Design review of a nanobody against an Actinomycetes AMP-binding enzyme

Target sequence: MVHLGRLDHQVKVRGYRVELGEIEAALRAHPGVVDAVVLAIPGDDGEVELVAACTGEVGDTDEVLTALSARLPAYMVPRTVAAFDLLPLNQNGKVDRKALGATLAGAVR

Starting nanobody: QVKLEESGGGLVQAGGSLRLSCAASERLFDDDVVAWFRQAPGAEREFVAVITIGSGSTYYADSVKGRFTISRDNAKVTVYLQMNNLKREDTAVYFCAVDTNDPAENGIIYLDYWGQGTQVTVSS

Predicted complex (target, then binder):
């Protein structure tokens, strides 16, 4: 593991420690993806679910998930990828993760 | 524990307006987020609009942009949804919810308190 200083958000998913930034980096490497944010949310069964939001010309989000499945362990693959024209931003111009989370809560499947 | 109470729902003709209120029982903090959702019979709950309490920054679902406005009055601990140019498709139970969590502590993002909902019915 390359030391990159402080990484954003760590969560436990099925007992594994997951850096959300690693998943975000994999998404940004996908063709057409400009920006990517991954959130951890509670699932229906009490387990943590991963959901992703991307900007750019991402096309079919199922193809994005398939590509991630080939590169990441299963516990790091988001359940869904949602495409946005723009992500909610705070007044500092950074993604507002709570506001983004609210936008995704209605899309839980 | 925060309790949320929606009000302002009712029957309105298409093209009309309603203003919903979401009153919180306790003070909200700057990084708290309040959102409106709606659910029509037989449909999944869908996101409508969100506001960040401190900054007042807002974000809207595409289906309501330009017609609905979310706002807050922090002194009254109340968030509003002004709904203009209502359409039959806007008929639903409207819920408010709040995310009061500190993401740095638990890393999990979710709306931790929900209101019971208020019915909006748009007639032709």
């Amino acid at each position: 593991m390359v030391h990159l200083g402080r990484l954003d958000h760590q969560v436990k998913v099925r007992g594994y420690r997951v850096e959300l930034g690693e998943i975000e980096a994999a998404l940004r490497a996908h063709p057409g993806v400009v920006d990517a944010v991954v959130l951890a949310i509670p699932g229906d069964d009490g387990e943590v679910e991963l959901v992703a939001a991307c900007t750019g010309e991402v096309g079919d989000t199922d193809e994005v998930l398939t590509a991630l499945s080939a590169r990441l362990p299963a516990y790091m693959v988001p359940r869904t990828v949602a495409a946005f024209d723009l992500l909610p931003l705070n007044q500092n111009g950074k993604v507002d993760r709570k506001a983004l989370g609210a936008t995704l809560a209605g899309a839980v499947r | 524990q925060v309790k949320l109470e929606e009000s302002g729902g009712g029957l309105v003709q298409a093209g009309g307006s309603l203003r919903l209120s979401c009153a919180a029982s306790e003070r909200l903090f700057d990084d708290d987020v309040v959102a409106w959702f709606r659910q029509a019979p037989g449909a999944e709950r869908e996101f409508v609009a969100v506001i960040t309490i401190g900054s007042g920054s807002t974000y809207y679902a595409d289906s309501v942009k330009g017609r609905f406005t979310i706002s807050r009055d922090n002194a009254k601990v109340t968030v509003y949804l002004q709904m203009n140019n209502l359409k039959r498709e806007d008929t639903a139970v409207y819920f408010c919810a709040v995310d009061t969590n500190d993401p740095a502590e638990n890393g999990i993002i979710y709306l931790d308190y929900w209101g019971q909902g208020t019915q909006v019915t748009v007639s032709s």

The site spans a target helix around Lys98 and Ala102, a strand around Ala40, and nearby loops. The nanobody's CDR1 and CDR3 meet target Lys98, CDR3 also follows the strand, CDR2 reaches the loops, and framework Phe37 and Phe47 cover the helix. Numbering is sequential along each chain, and residues belong to the nanobody unless marked as the target's. All structures and outcomes here are computed predictions, untested by experiment.

Step 1. Asp32Glu + Asp99Ser ranks worse than the starting design, which remains the working design. Both aspartates, in CDR1 and CDR3 respectively, form salt bridges with target Lys98, while their replacements only graze it. Serine has no charge, and the longer glutamate may misplace its carboxylate. Tyr59 also loses its contacts with target Leu86 and Pro88.

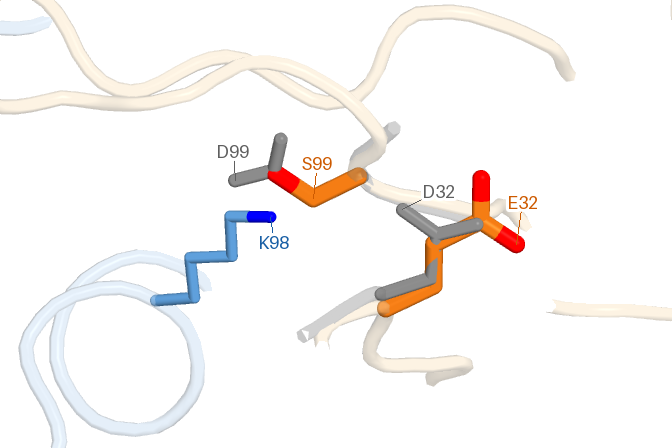
Asp32Glu + Asp99Ser beside target Lys98, with old side chains gray, new ones orange and target residues blue. Throughout, dashed lines are the polar contacts of just the one model drawn; the description keeps to bonds found in a majority of the models.

Step 2. Tyr59Arg + Tyr110His scores far below the working design and is dropped. CDR2 Tyr59 lies against target Phe84, Pro88 and Thr103 and hydrogen-bonds to the target Leu86 backbone, while CDR3 Tyr110 rests on target Pro42. The variant has no reliable placement. Arginine plausibly substitutes poorly for a ring on this largely nonpolar patch.

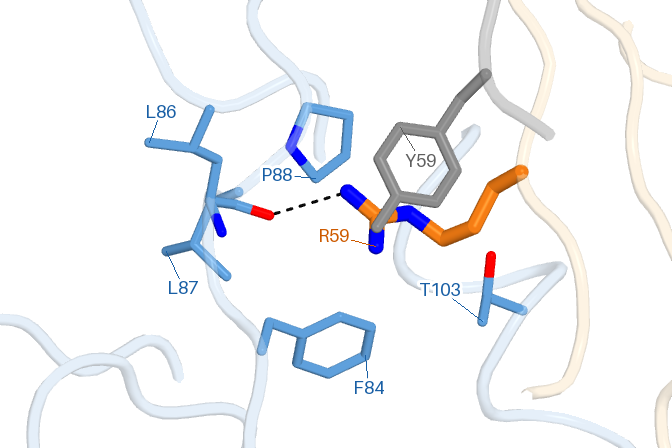
Tyr59Arg with target Phe84, Leu86, Pro88 and Thr103.

Step 3. With Val33Phe + Ile109Met, predicted binding is greatly reduced, and neither replacement is kept. CDR1 Val33 sits against target Lys98, and CDR3 Ile109 pairs backbone to backbone with target Ala40. No dependable complex emerges. Phenylalanine may crowd the helix, or methionine may lose the strand preference of a beta-branched residue.

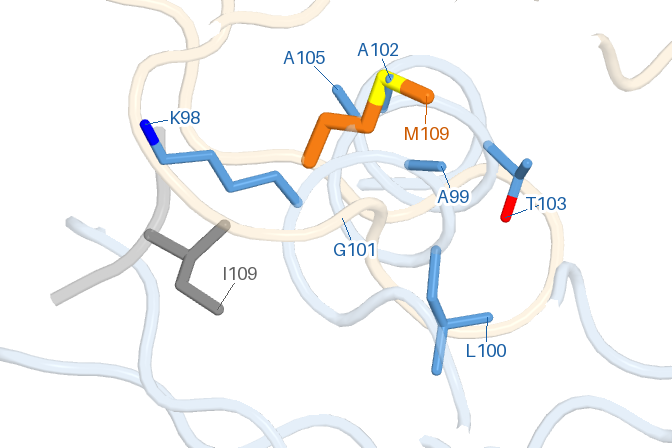
Ile109Met, overlaid on the earlier pose, with target Lys98 through Thr103 and Ala105.

Step 4. Pro103Leu + Ile109Val ranks better and becomes the working design. In CDR3, Leu103 contacts target Arg97, where proline met target Lys98. Val109 preserves the backbone bond to target Ala40 and adds packing against target Leu39 and Lys98. The shorter branched side chain may fit more snugly between strand and helix, though either replacement could account for the gain.

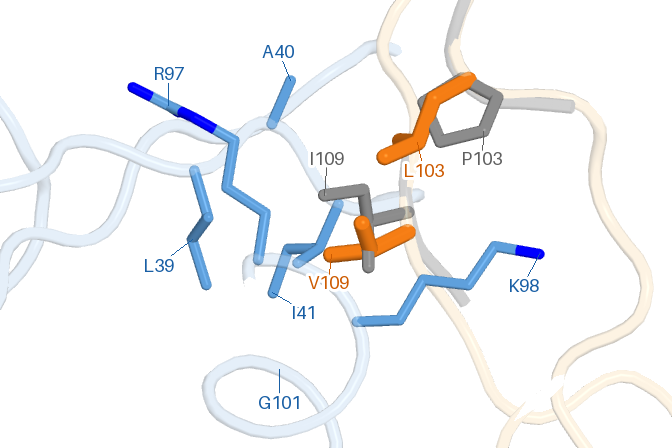
Pro103Leu + Ile109Val with target Leu39, Ala40, Arg97 and Lys98.

Step 5. Asp99Tyr + Tyr110Trp ranks far worse and is discarded. It removes the Asp99 charge facing target Lys98 and enlarges the ring on target Pro42. The binding mode becomes uncertain, perhaps through the lost salt bridge, the added bulk in CDR3, or both.

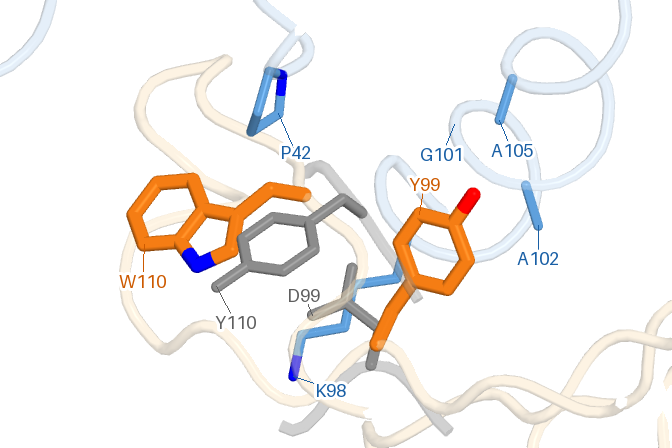
Asp99Tyr + Tyr110Trp with target Pro42, Lys98 and Ala102.

Step 6. Thr52Tyr + Ile108Pro falls far below the working design, which stands. CDR2 Thr52 hydrogen-bonds to target Asp96, and CDR3 Ile108 covers target Ala40, Ile41, Pro42 and Val48. The variant cannot be placed with confidence. Tyrosine probably puts its hydroxyl too far out, and proline may distort the backbone beside the strand pairing.

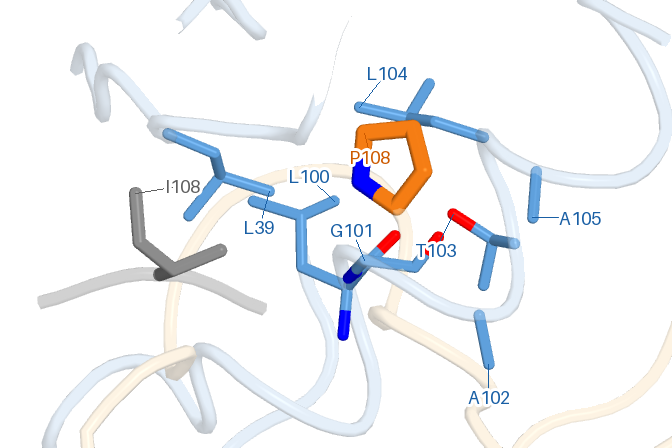
Ile108Pro, overlaid on the earlier pose, with target Leu39 and Leu100 through Ala105.

Step 7. Phe29Ser + Asn101Thr improves predicted binding, and both replacements carry forward. CDR1 position 29 has no persistent target contact before or after, and CDR3 Thr101 keeps the backbone hydrogen bond that asparagine made to target Lys98. The contacts do not explain the gain. Asp32 even loses its salt bridge with that lysine, suggesting that this bridge is dispensable.

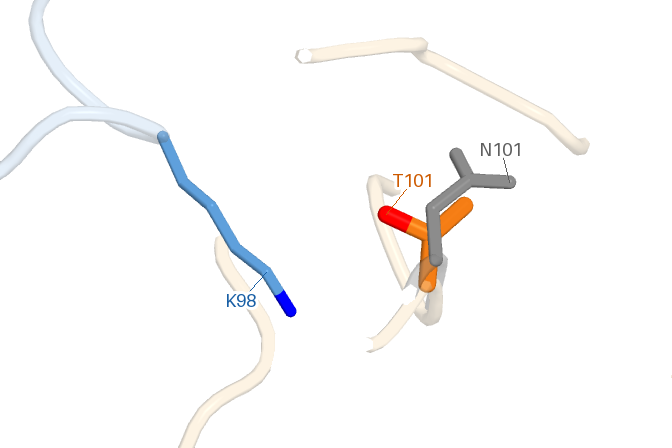
Asn101Thr beside target Lys98.

Step 8. Gly54Tyr + Leu111Trp ranks far worse and is set aside. CDR2 Gly54 has no lasting target contact, and CDR3 Leu111 only brushes target Ala102 and Ala105. With both enlarged, no trustworthy pose remains. Tryptophan may be too large beside the helix, or the CDR2 turn may need glycine's flexibility.

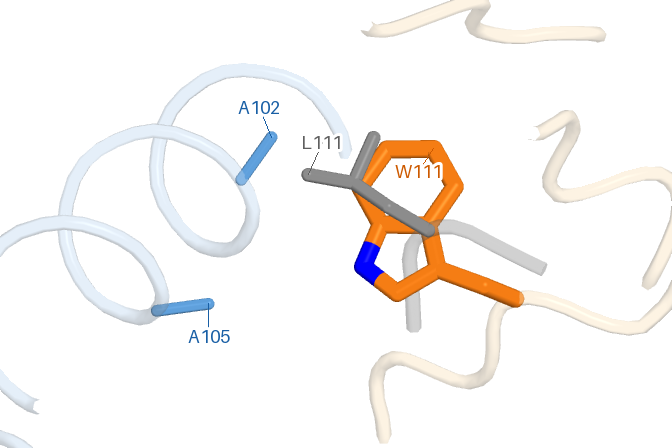
Leu111Trp with target Ala102 and Ala105.

Step 9. Predicted binding is sharply reduced by Asp99Trp + Asp102Thr, so the working design stays. CDR3 Asp102 makes no consistent target contact, whereas Asp99 both packs and pairs its charge with target Lys98. The variant's position is unresolved. Losing that bridge is the likelier cause, although Asp102 could help shape the loop.

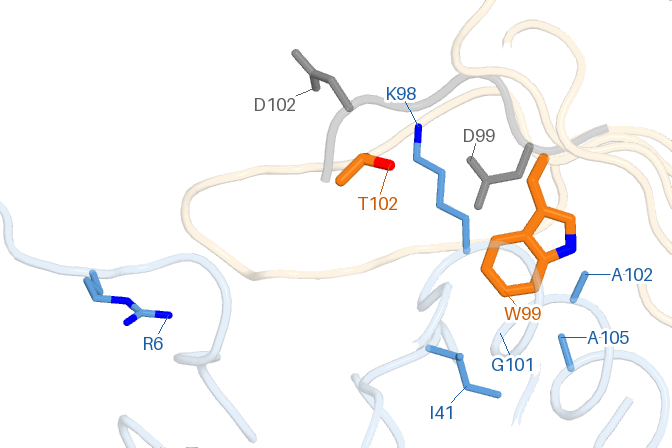
Asp99Trp + Asp102Thr with target Arg6, Ile41, Lys98 and Ala102.

Step 10. Val33Ile + Thr101Gly scores far below the working design and is not retained. Both original residues contact target Lys98, Val33 by packing and Thr101 through a backbone hydrogen bond, and the variant has no convincing pose. Even one extra carbon may crowd position 33, while glycine could loosen CDR3.

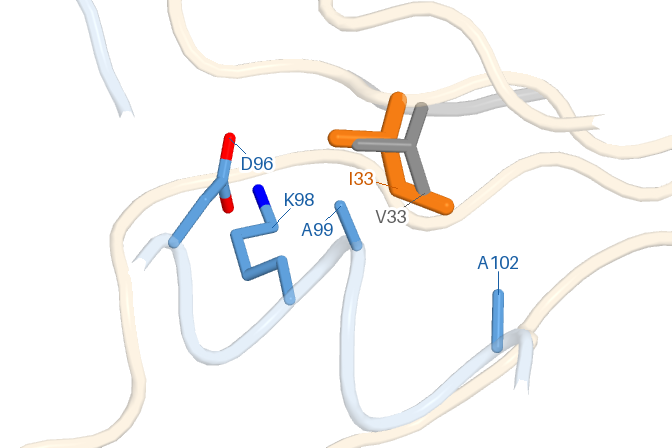
Val33Ile with target Asp96, Lys98, Ala99 and Ala102.

Step 11. Asp99Gly + Leu111Ile ranks far worse and is dropped. Glycine removes the carboxylate that pairs with target Lys98, and isoleucine reshapes a light contact with target Ala102 and Ala105. The complex is poorly defined. Small and large substitutes for Asp99 have now all accompanied losses, which points to its charge.

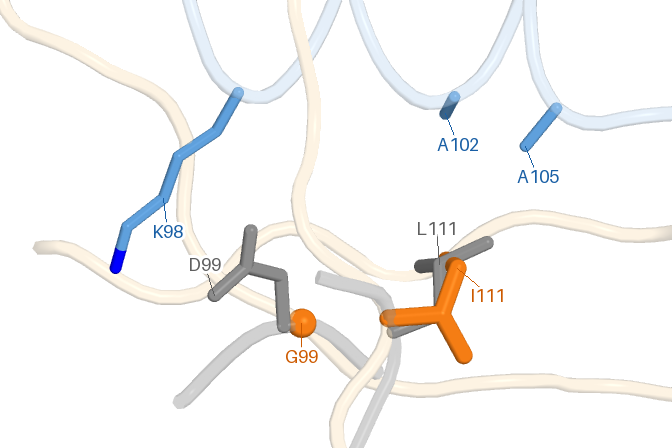
Asp99Gly + Leu111Ile, overlaid on the earlier pose, with target Lys98, Ala102 and Ala105.

Step 12. For Ala35Met + Ala104Tyr, predicted binding is greatly reduced, and both alanines stay. CDR1 Ala35 just reaches target Ala102, and CDR3 Ala104 skims target Arg97 and Lys98. The larger side chains yield no reliable arrangement, so light contact need not mean spare room.

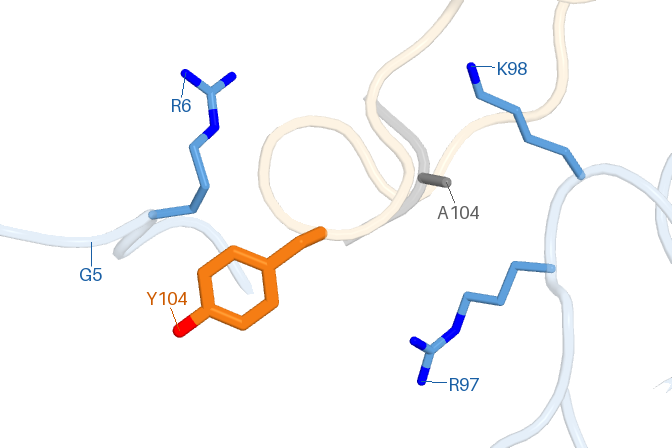
Ala104Tyr, overlaid on the earlier pose, with target Gly5, Arg6, Arg97 and Lys98.

Step 13. Asn106Thr + Tyr110Ser scores above the working design and replaces it. In CDR3, Asn106 grazes target Asp8, Val11 and Leu20, while threonine grazes only the valine. Ser110 still contacts target Pro42, so a ring appears unnecessary there. Framework Ser63 gains a backbone bond with target Arg109, Leu103 gains packing on target Lys98, and Tyr59 leaves target Phe84. The smaller residues may let the nanobody settle slightly differently.

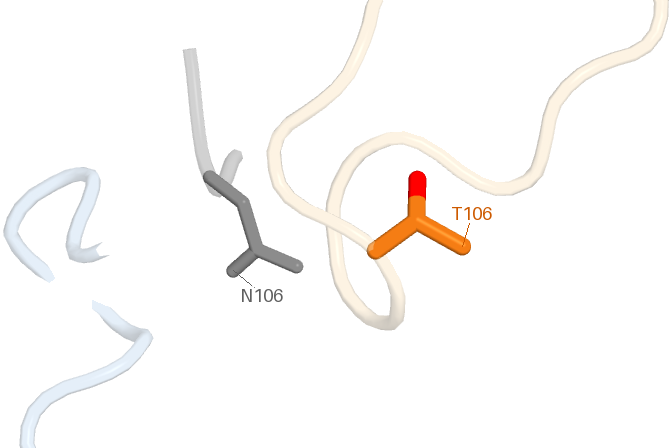
Asn106Thr, with the old nanobody overlaid on the new pose and no target residue near enough to draw.

Step 14. Val33Glu + Ala35Ile ranks far worse and is discarded. Val33 rests against target Lys98 and Ala35 lies near target Ala102, but the variant finds no secure placement. Although glutamate could in principle pair with the lysine, both positions seem to have little room for longer side chains.

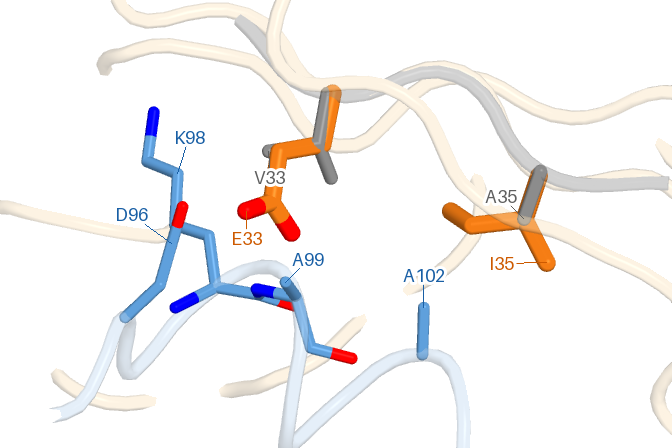
Val33Glu + Ala35Ile, overlaid on the earlier pose, with target Asp96, Lys98, Ala99 and Ala102.

Step 15. Thr52Lys + Gly107Ile leaves predicted binding much reduced, and the working design is unchanged. Thr52 bonds to target Asp96, and CDR3 Gly107 lightly touches target Val11 and Ala40. No credible pose results. Lysine complements the aspartate's charge but, like tyrosine, may be too long, and isoleucine may obstruct the approach to the strand.

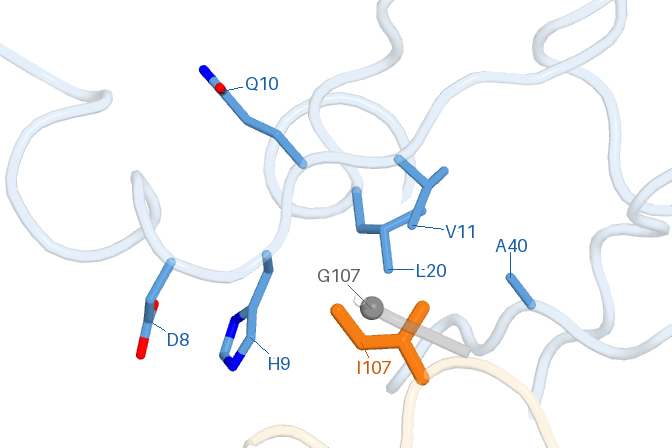
Gly107Ile with target Asp8, Val11, Leu20 and Ala40.

Step 16. Ser57Gln + Val109Trp scores far below the working design and is not kept. In CDR2, Gln57 turns a faint contact into a hydrogen bond to the target Leu89 backbone. Trp109 keeps the bond to target Ala40 and leaves target Leu39, spreading across target Ile41 and the helix from Lys98 to Ala105. However, framework Phe37, Arg45 and Glu46 lose contacts with target Gly106, Ala107 and Arg109, respectively. The large ring may gain local contact by displacing the framework.

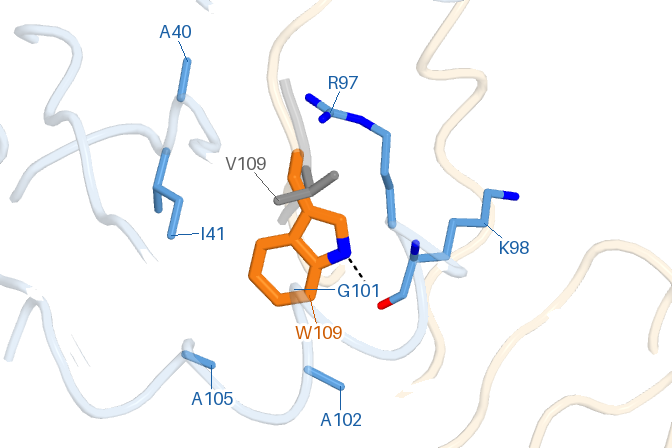
Val109Trp with target Ala40, Ile41, Lys98, Gly101, Ala102 and Ala105.

Step 17. Ser55Gln + Val109Trp ranks far worse and is dropped. CDR2 Ser55 sits against target Gln91, and Val109 fits between target Leu39 and Lys98. This time the pose itself is uncertain. Two large losses with different partners implicate tryptophan, though it is never tried alone.

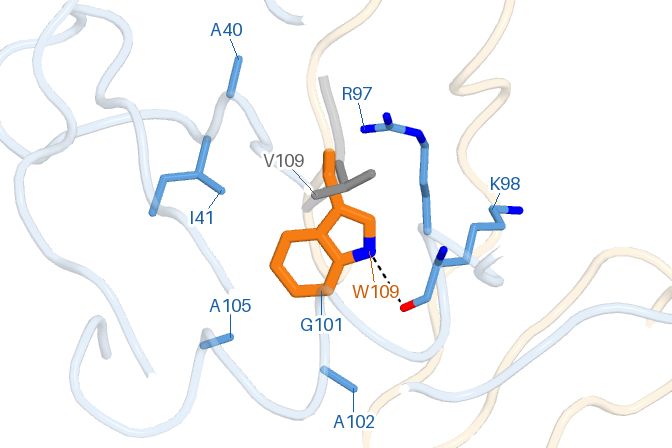
Val109Trp near target Ala40, Ile41, Arg97, Lys98 and Ala102.

The best design is the one from step 13, carrying Phe29Ser + Asn101Thr + Pro103Leu + Asn106Thr + Ile109Val + Tyr110Ser. It ranks far better than the start and has a confidently predicted interface.

Final nanobody: QVKLEESGGGLVQAGGSLRLSCAASERLSDDDVVAWFRQAPGAEREFVAVITIGSGSTYYADSVKGRFTISRDNAKVTVYLQMNNLKREDTAVYFCAVDTTDLAETGIVSLDYWGQGTQVTVSS

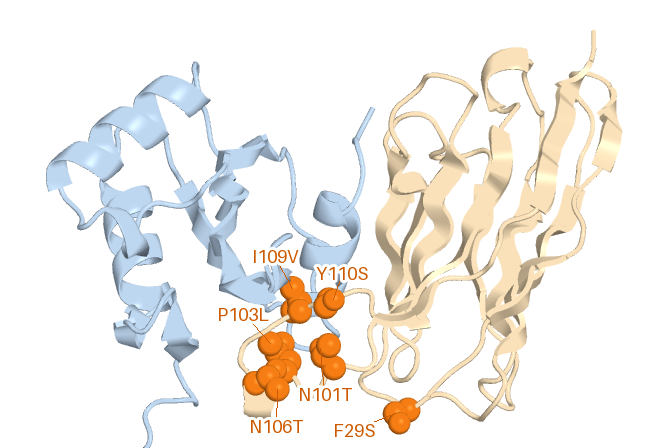
The final complex, with the target pale blue, the nanobody pale orange and the changed side chains as orange spheres.

Because every replacement comes paired with another, preferences at single positions are inferences. The predictions favor surrounding target Lys98 with an acidic Asp99, a compact Val33, nonpolar packing from Leu103, and backbone hydrogen bonds involving Asp31 and Thr101. Along the target strand, they favor a hydrophobic Ile108, a small branched Val109 paired with target Ala40, and a small Ser110 on target Pro42.

In CDR2, the favored designs keep Thr52's short hydroxyl side chain at target Asp96 and Tyr59's ring and hydroxyl at target Pro88 and Leu86. Nonpolar Phe37, Phe47, Val50 and Leu111 cover the small side chains of the target helix and its end, while Arg45, Phe47 and Ser63 form backbone bonds with the target's tail. The predictions disfavor removing the charge at 99, enlarging 33, 35, 52 or 109, and putting bulky residues in place of the glycines and alanines near the interface.